# Shaping a minibinder against RimP

The target was RimP, a ribosome maturation factor from Chlorobium phaeovibrioides. The binding site spanned a helix, a neighboring strand and nearby loops.

Target sequence: MQEALLKCVHEVLSATAGTKAEGVYFIGMTVKGSVVHRKIDVVVDADSGVRIDQCAFLSRRLRERLEEDEEMIGILGDNFDLVVGSPGLGEPIILDRQYGRHVGRLLRVSYSDLEGVEHELTGHLLEVSLAEGAGSIMLKPRVEKKKGKGEELENITLELGAVLRAVPEAEI

Starting 66-residue minibinder: GRHYVALQNLDENTSMDYLKELIESIKKEIKEYGEDITFELYVSDDHYDYLKDKFKDYPQVKIIKQ

Here is the predicted structure of the unmutated complex.
Amino acid sequence: MQEALLKCVHEVLSATAGTKAEGVYFIGMTVKGSVVHRKIDVVVDADSGVRIDQCAFLSRRLRERLEEDEEMIGILGDNFDLVVGSPGLGEPIILDRQYGRHVGRLLRVSYSDLEGVEHELTGHLLEVSLAEGAGSIMLKPRVEKKKGKGEELENITLELGAVLRAVPEAEI
Amino acid sequence: GRHYVALQNLDENTSMDYLKELIESIKKEIKEYGEDITFELYVSDDHYDYLKDKFKDYPQVKIIKQ
């Protein structure tokens, strides 16, 4: 079931050139519920942030695609809920391309140093460099108390391959 | 079946200009296509009452505190 459903989702997302949903990409999908009532939750994003009209367009296209498919009709029936939406605040960044739209936001980042020791840093995302296999991010650490001037407040560059988890944070 | 659009991260950092554009976009979608679609907006306390009021005549729009 999930493999066939995911195929439908990717077909819809790949057929958006020239539409209002061009540039929207897949983040994740979950399927819950029973054979009599499924809930399909599709999370998408875009480089400037996904818009509500894009999600609505995709929800219509995906529902049409599922209702046209005899295999999917046999699996889902017509009593299923479909959700298309954006990632939530507090959800980890899982794709390198997501970082770009978070420039200027506060991130909580866990990373591993060259010796395998894990660290955590909270700071504002300043720059993103997306190179295949060699991407990096630059953060300005959030200052909680002053401790030596320039160097402890200097920007920190992390290779994305060393990043274990990155979570956008609300600013208080 | 039913389908929904969920938009997250409407918090104190969300600009009023963005909120106004969002409201107009949702109303346009409902006017053009709205039958079995529900919009779920996950919002902080800062915007809850404002959005609740702006969508008071739109039963297809659910405002959800987070």

In the starting model, binder residues L22, I26 and F39 gathered around target I52, while binder E29 formed salt bridges with target K20 and R60. All structures and changes in binding were computed, not measured.

Each design modified the best binder so far, called the working design. Residues below belong to the binder unless marked as the target's.

## 1. H3->M + L22->K + F39->M

H3 had grazed target R63, while L22 in the first helix and F39 in the second strand rested on target I52. These substitutions were predicted to disfavor binding heavily and were dropped. No reliable pose emerged, though a charged lysine would plausibly have suited that hydrophobic patch poorly.

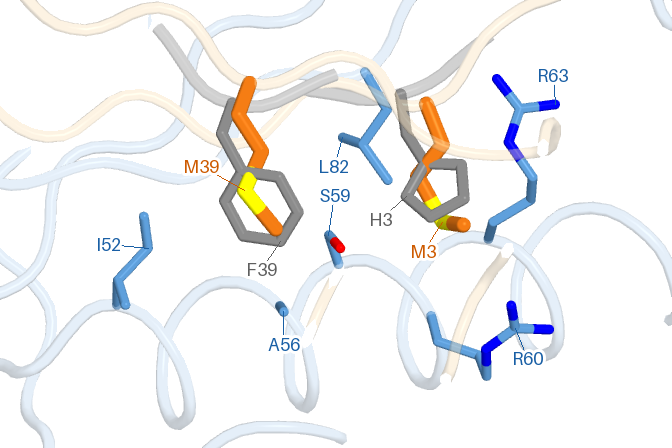
H3->M + F39->M near target I52 and R63, with old side chains gray, new ones orange and target residues blue. The close-ups each come from a single predicted structure, whose polar contacts are dashed; the description keeps to bonds found in a majority of the models.

## 2. G1->K + N9->S + I26->F + F39->I

G1 had no stable contact, N9 hydrogen-bonded to the backbone of target P87, and I26 and F39 touched target I52. The set greatly weakened the predicted association and was discarded. The binder could not be placed with confidence, perhaps because reshaping two hydrophobic side chains spoiled their fit.

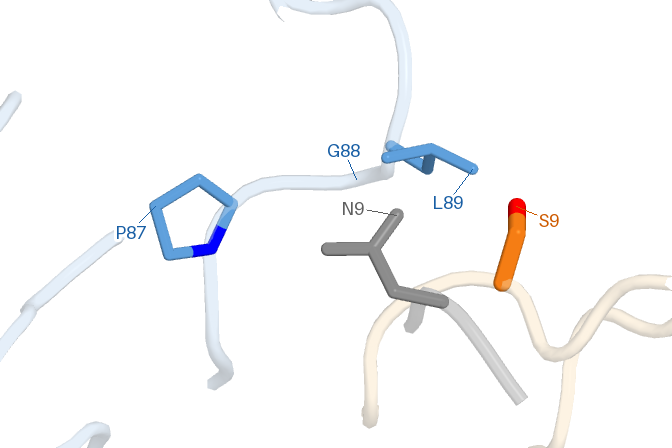
N9->S beside target P87, G88 and L89.

## 3. N9->Y

Besides its hydrogen bond, N9 in the first strand had lain against target G88 and L89. The variant was predicted to bind about the same, so N9 stayed. Y9 bonded through its backbone to target S86 and leaned on target P87 and G88, apparently an even trade.

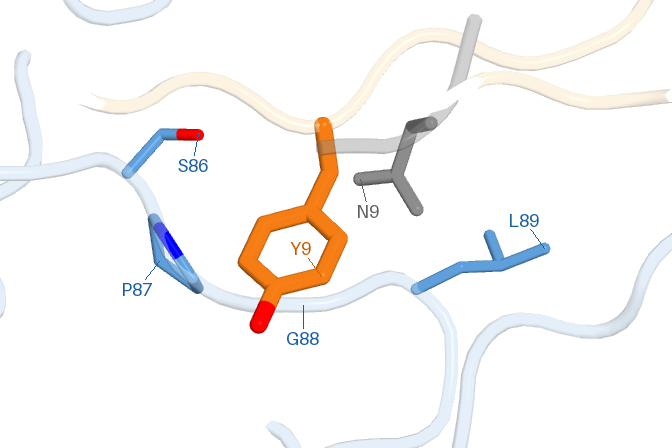
N9->Y along target S86, P87, G88 and L89.

## 4. R2->F + L7->G + E29->Y + Y33->Q

R2 had lacked a steady partner, L7 brushed target I52 and S86, E29 held its salt bridges, and Y33 touched target R60. The modelled association was strongly disfavored relative to the working design, which was retained. There was no trustworthy pose to inspect. Losing the salt bridges or loosening the strand with glycine could each have contributed.

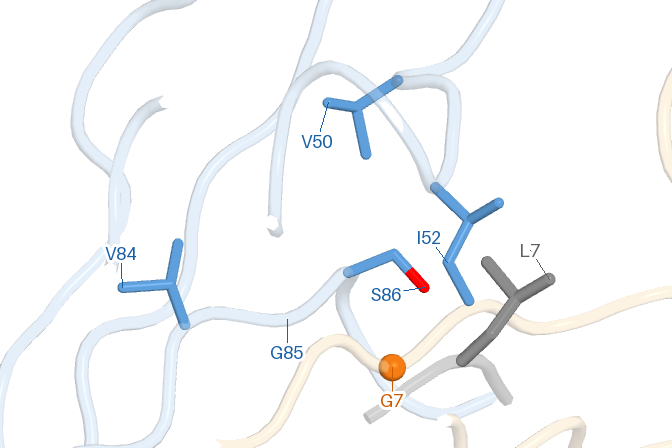
L7->G near target I52, V84, G85 and S86.

## 5. V5->T + I23->V + S25->D + K31->A

V5 had lightly touched target S59 and V84, and S25 target I52 and D53. I23 and K31 had no lasting contacts. With these substitutions, predicted binding held steady, and none was kept. T5 paired its backbone with that of target V84, but D25 sat near the similarly charged target D53, so repulsion may have cancelled a gain.

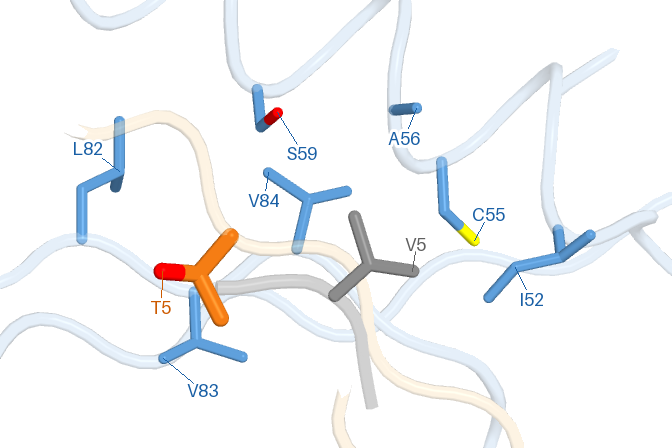
V5->T near target S59, L82, V83 and V84.

## 6. Y4->V + V5->T + S25->A

All three old residues had made only glancing contacts: Y4 with target S59, V5 with target S59 and V84, and S25 with target I52 and D53. The variant was predicted to be affinity-enhancing and became the working design.

V4 nestled against target S59 and R63. T5 touched target V83 and formed backbone hydrogen bonds with target L82 and V84, while A25 remained peripheral. Valine and threonine are beta-branched and favor extended backbones, so they may have helped the two strands pair. Design 5 had also contained T5, suggesting that its accompanying substitutions mattered.

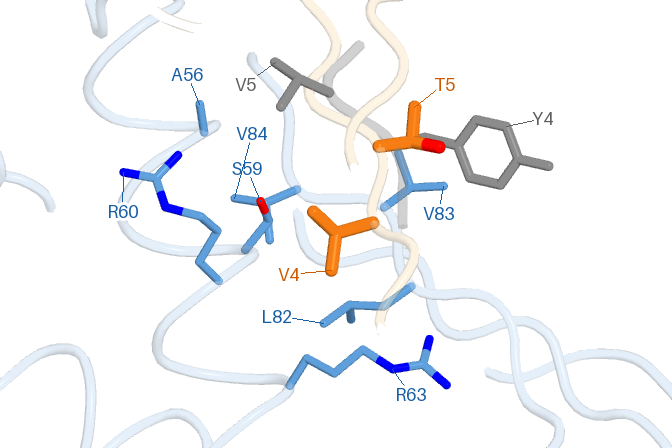
Y4->V + V5->T with target S59, R63, L82, V83 and V84.

## 7. V4->Y + Q8->G + N13->G

V4 had sat against target S59 and R63, Q8 hydrogen-bonded to the backbone of target V50 and I52, and N13 skimmed target R105. Applied to the working design, the set sharply disfavored computed binding and was rejected. Y4 still reached the target helix, but G8 lacked the glutamine's bonds, and N9 lost its backbone bond to target S86. A bulky ring, a more flexible strand or both may have been responsible.

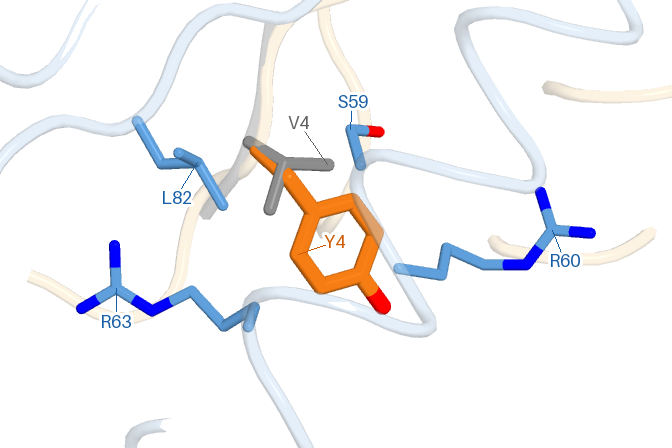
V4->Y beside target S59, R60, R63 and L82.

## 8. H3->E + T5->L + E29->W

The backbone of H3 had bonded to target R63, T5 paired with target L82 and V84, and E29 bridged to target K20 and R60. These substitutions weakened the modelled association severely and were abandoned.

The binder shifted. E3 gained salt bridges with target R60 and R63, but L5 met target I52, C55 and A56 instead of pairing with the strand, and W29 could not replace the glutamate's charge. The new contacts apparently did not repay those lost.

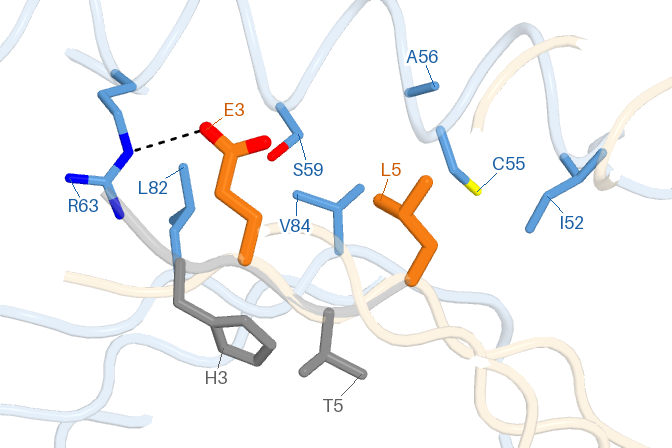
H3->E + T5->L near target I52, C55, A56 and R63, with the old binder laid onto the new pose.

## 9. V4->Y + T5->I + A25->S + D45->E

V4 had contacted the target helix and T5 the target strand. A25 grazed target I52 and D53, and D45 had no regular partner. The variant was expected to bind far worse and was set aside. I5 preserved the backbone pairing and Y4 added contact with target R60, but A6, L7 and Q8 each lost an interaction. As in design 7, tyrosine may have unsettled the strand farther along, although neither design isolated it.

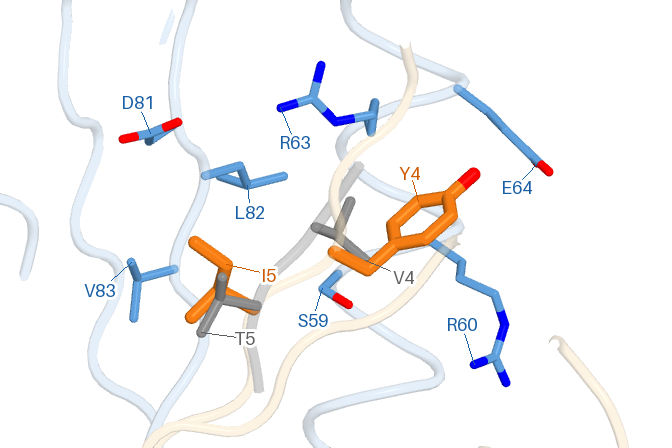
V4->Y + T5->I with target S59, R60, R63, L82 and V83.

## 10. G1->Y + V4->T + D11->Y

G1 had bonded through its backbone to target R63, V4 touched target S59 and R63, and loop residue D11 formed a salt bridge with target R105. The predicted association was probably disfavored, so the working design stood. Y1 kept the backbone bond, and T4 and Y11 hydrogen-bonded to target S59 and R105, respectively. Any decline may have reflected the missing salt bridge or hydrogen bonds lost elsewhere.

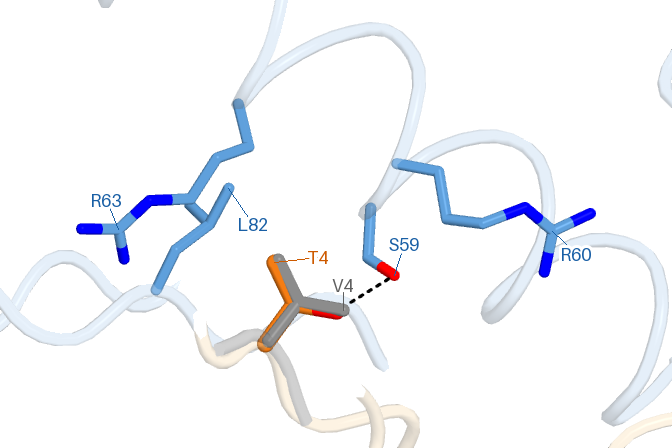
V4->T near target S59, R63 and L82.

## 11. T5->S

T5 had lain against target V83 while pairing with target L82 and V84. When serine was introduced, computed binding held level, and T5 was retained. S5 made the same contacts, suggesting that threonine's methyl group contributed little here.

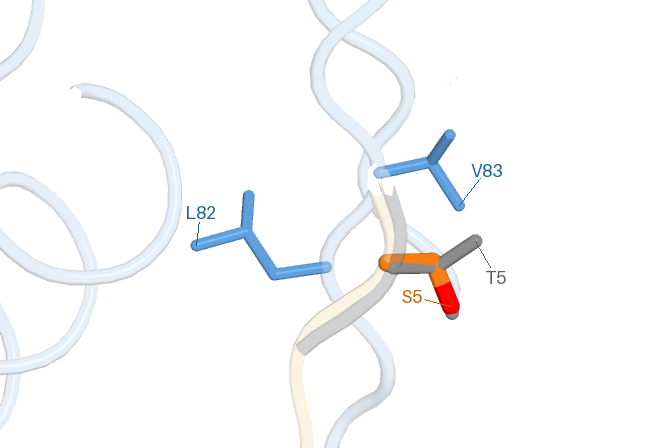
T5->S beside target L82 and V83.

## 12. F39->W

F39 had rested on target I52 and A56. The substitution was predicted to enhance affinity and was carried forward. W39 kept both contacts and reached target D53, while D36 gained a salt bridge with target R60 and a backbone bond to target R63. As the only change, tryptophan earned the credit, probably by covering more of the helix and settling the nearby binder loop.

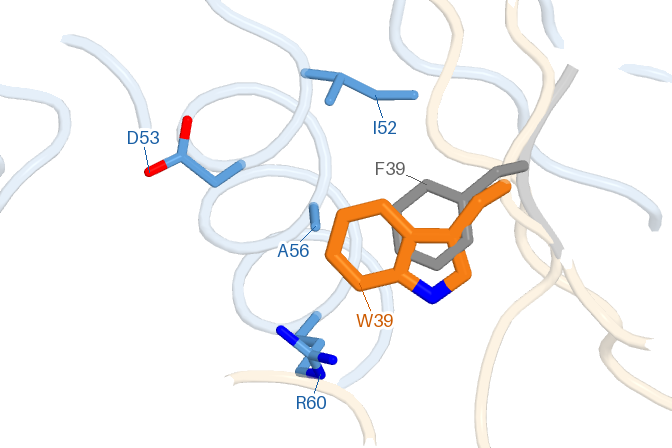
F39->W against target I52, D53, A56 and R60.

## 13. Q8->L + N9->Y + N13->Y + W39->F

Q8 had hydrogen-bonded to target V50 and I52, and N9 to target S86 and P87. N13 had no stable contact, and W39 covered target I52, D53 and A56. The combination was binding-neutral in the prediction and was not adopted. L8 traded hydrogen bonds for nonpolar contact, and F39 touched only target I52. Y9 met target P87 and G88, and Y13 met target R105 and E171, possibly offsetting those losses.

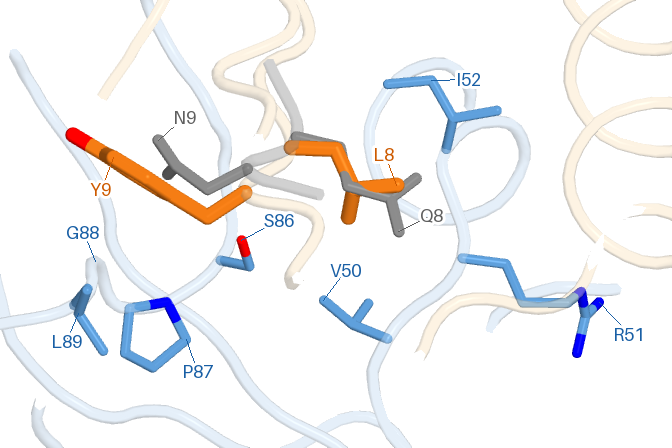
Q8->L + N9->Y near target V50, I52, S86, P87 and G88.

## 14. N13->Y + K27->R + K28->E

Neither loop residue N13 nor the two helix lysines had engaged the target consistently. Replacing them left the predicted association essentially unaltered, and the working design remained. Y13 again reached target R105 and E171, while R27 and E28 found no steady partners. E12 hydrogen-bonded to target E171 but also approached its negative charge, which may have limited any benefit.

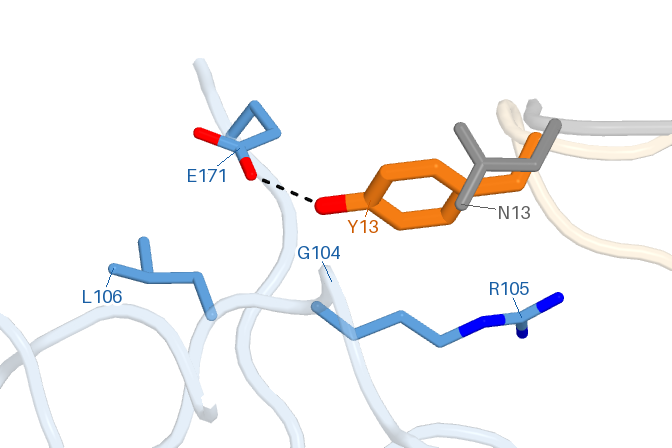
N13->Y beside target R105 and E171.

## 15. L7->R + N9->Y + N13->Y + T14->V

L7 had touched target V83 and G85 and paired with the backbone of target V84 and S86. N9 bonded to target S86 and P87, while N13 and T14 lacked persistent contacts. The variant was predicted to bind slightly better and became the working design.

R7 kept the pairing and added a salt bridge with target D41. Y9 lay on target P87 and G88, and Y13 on target R105 and E171. Both tyrosines had appeared in neutral designs, making the salt bridge a plausible but unproven source of the small gain.

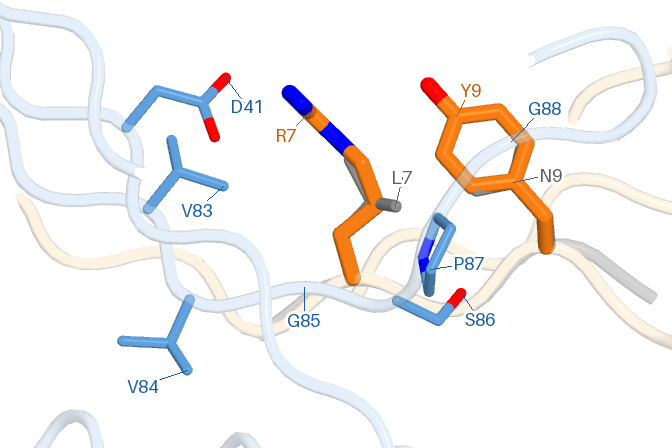
L7->R + N9->Y with target D41, V83, S86, P87 and G88.

## 16. Y9->T + Y13->D + E29->Q + D36->R

Y9 had covered target P87 and G88, and Y13 target R105 and E171. Salt bridges linked E29 to target K20 and R60, and D36 to target R60 and R63. The computed association was disfavored, and the set was dropped. T9 kept a backbone bond and D13 gained a salt bridge with target R105, but Q29 only hydrogen-bonded to target R60, and R36 disengaged. Removing acids from this positive surface was a likely cause.

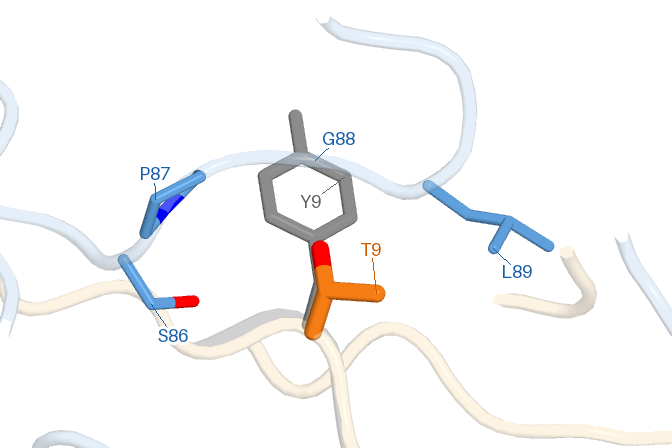
Y9->T along target S86, P87, G88 and L89.

## What the target wanted

Design 15 was the best overall, with a confidently modelled interface and far better predicted binding than the start. It carried Y4->V + V5->T + L7->R + N9->Y + N13->Y + T14->V + S25->A + F39->W.

Final sequence: GRHVTARQYLDEYVSMDYLKELIEAIKKEIKEYGEDITWELYVSDDHYDYLKDKFKDYPQVKIIKQ

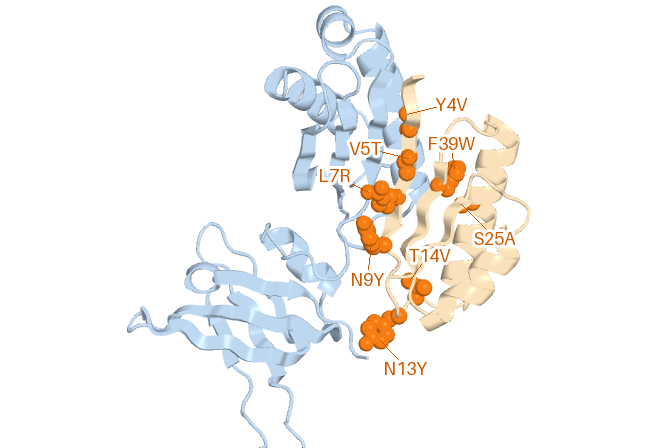
The final complex, with the target pale blue, the binder pale orange and side chains that differ from the start as orange spheres.

The predictions favored a first strand paired along the target backbone through F80, L82, V84 and S86. On the binder, this went with compact valine at position 4, small threonine or serine at 5, and perhaps arginine at 7 facing target D41. Positions 9 and 13 accepted asparagine or tyrosine.

They also favored hydrophobic side chains at binder positions 22, 26 and 39 around target I52, with W39 the best-supported single gain, and acids at 29 and 36 facing target K20, R60 and R63. The substitutions to avoid, though tested only in combinations, were tyrosine at 4, leucine at 5, glycine at 7 or 8, a charge within the hydrophobic cluster, and any that removed those acids.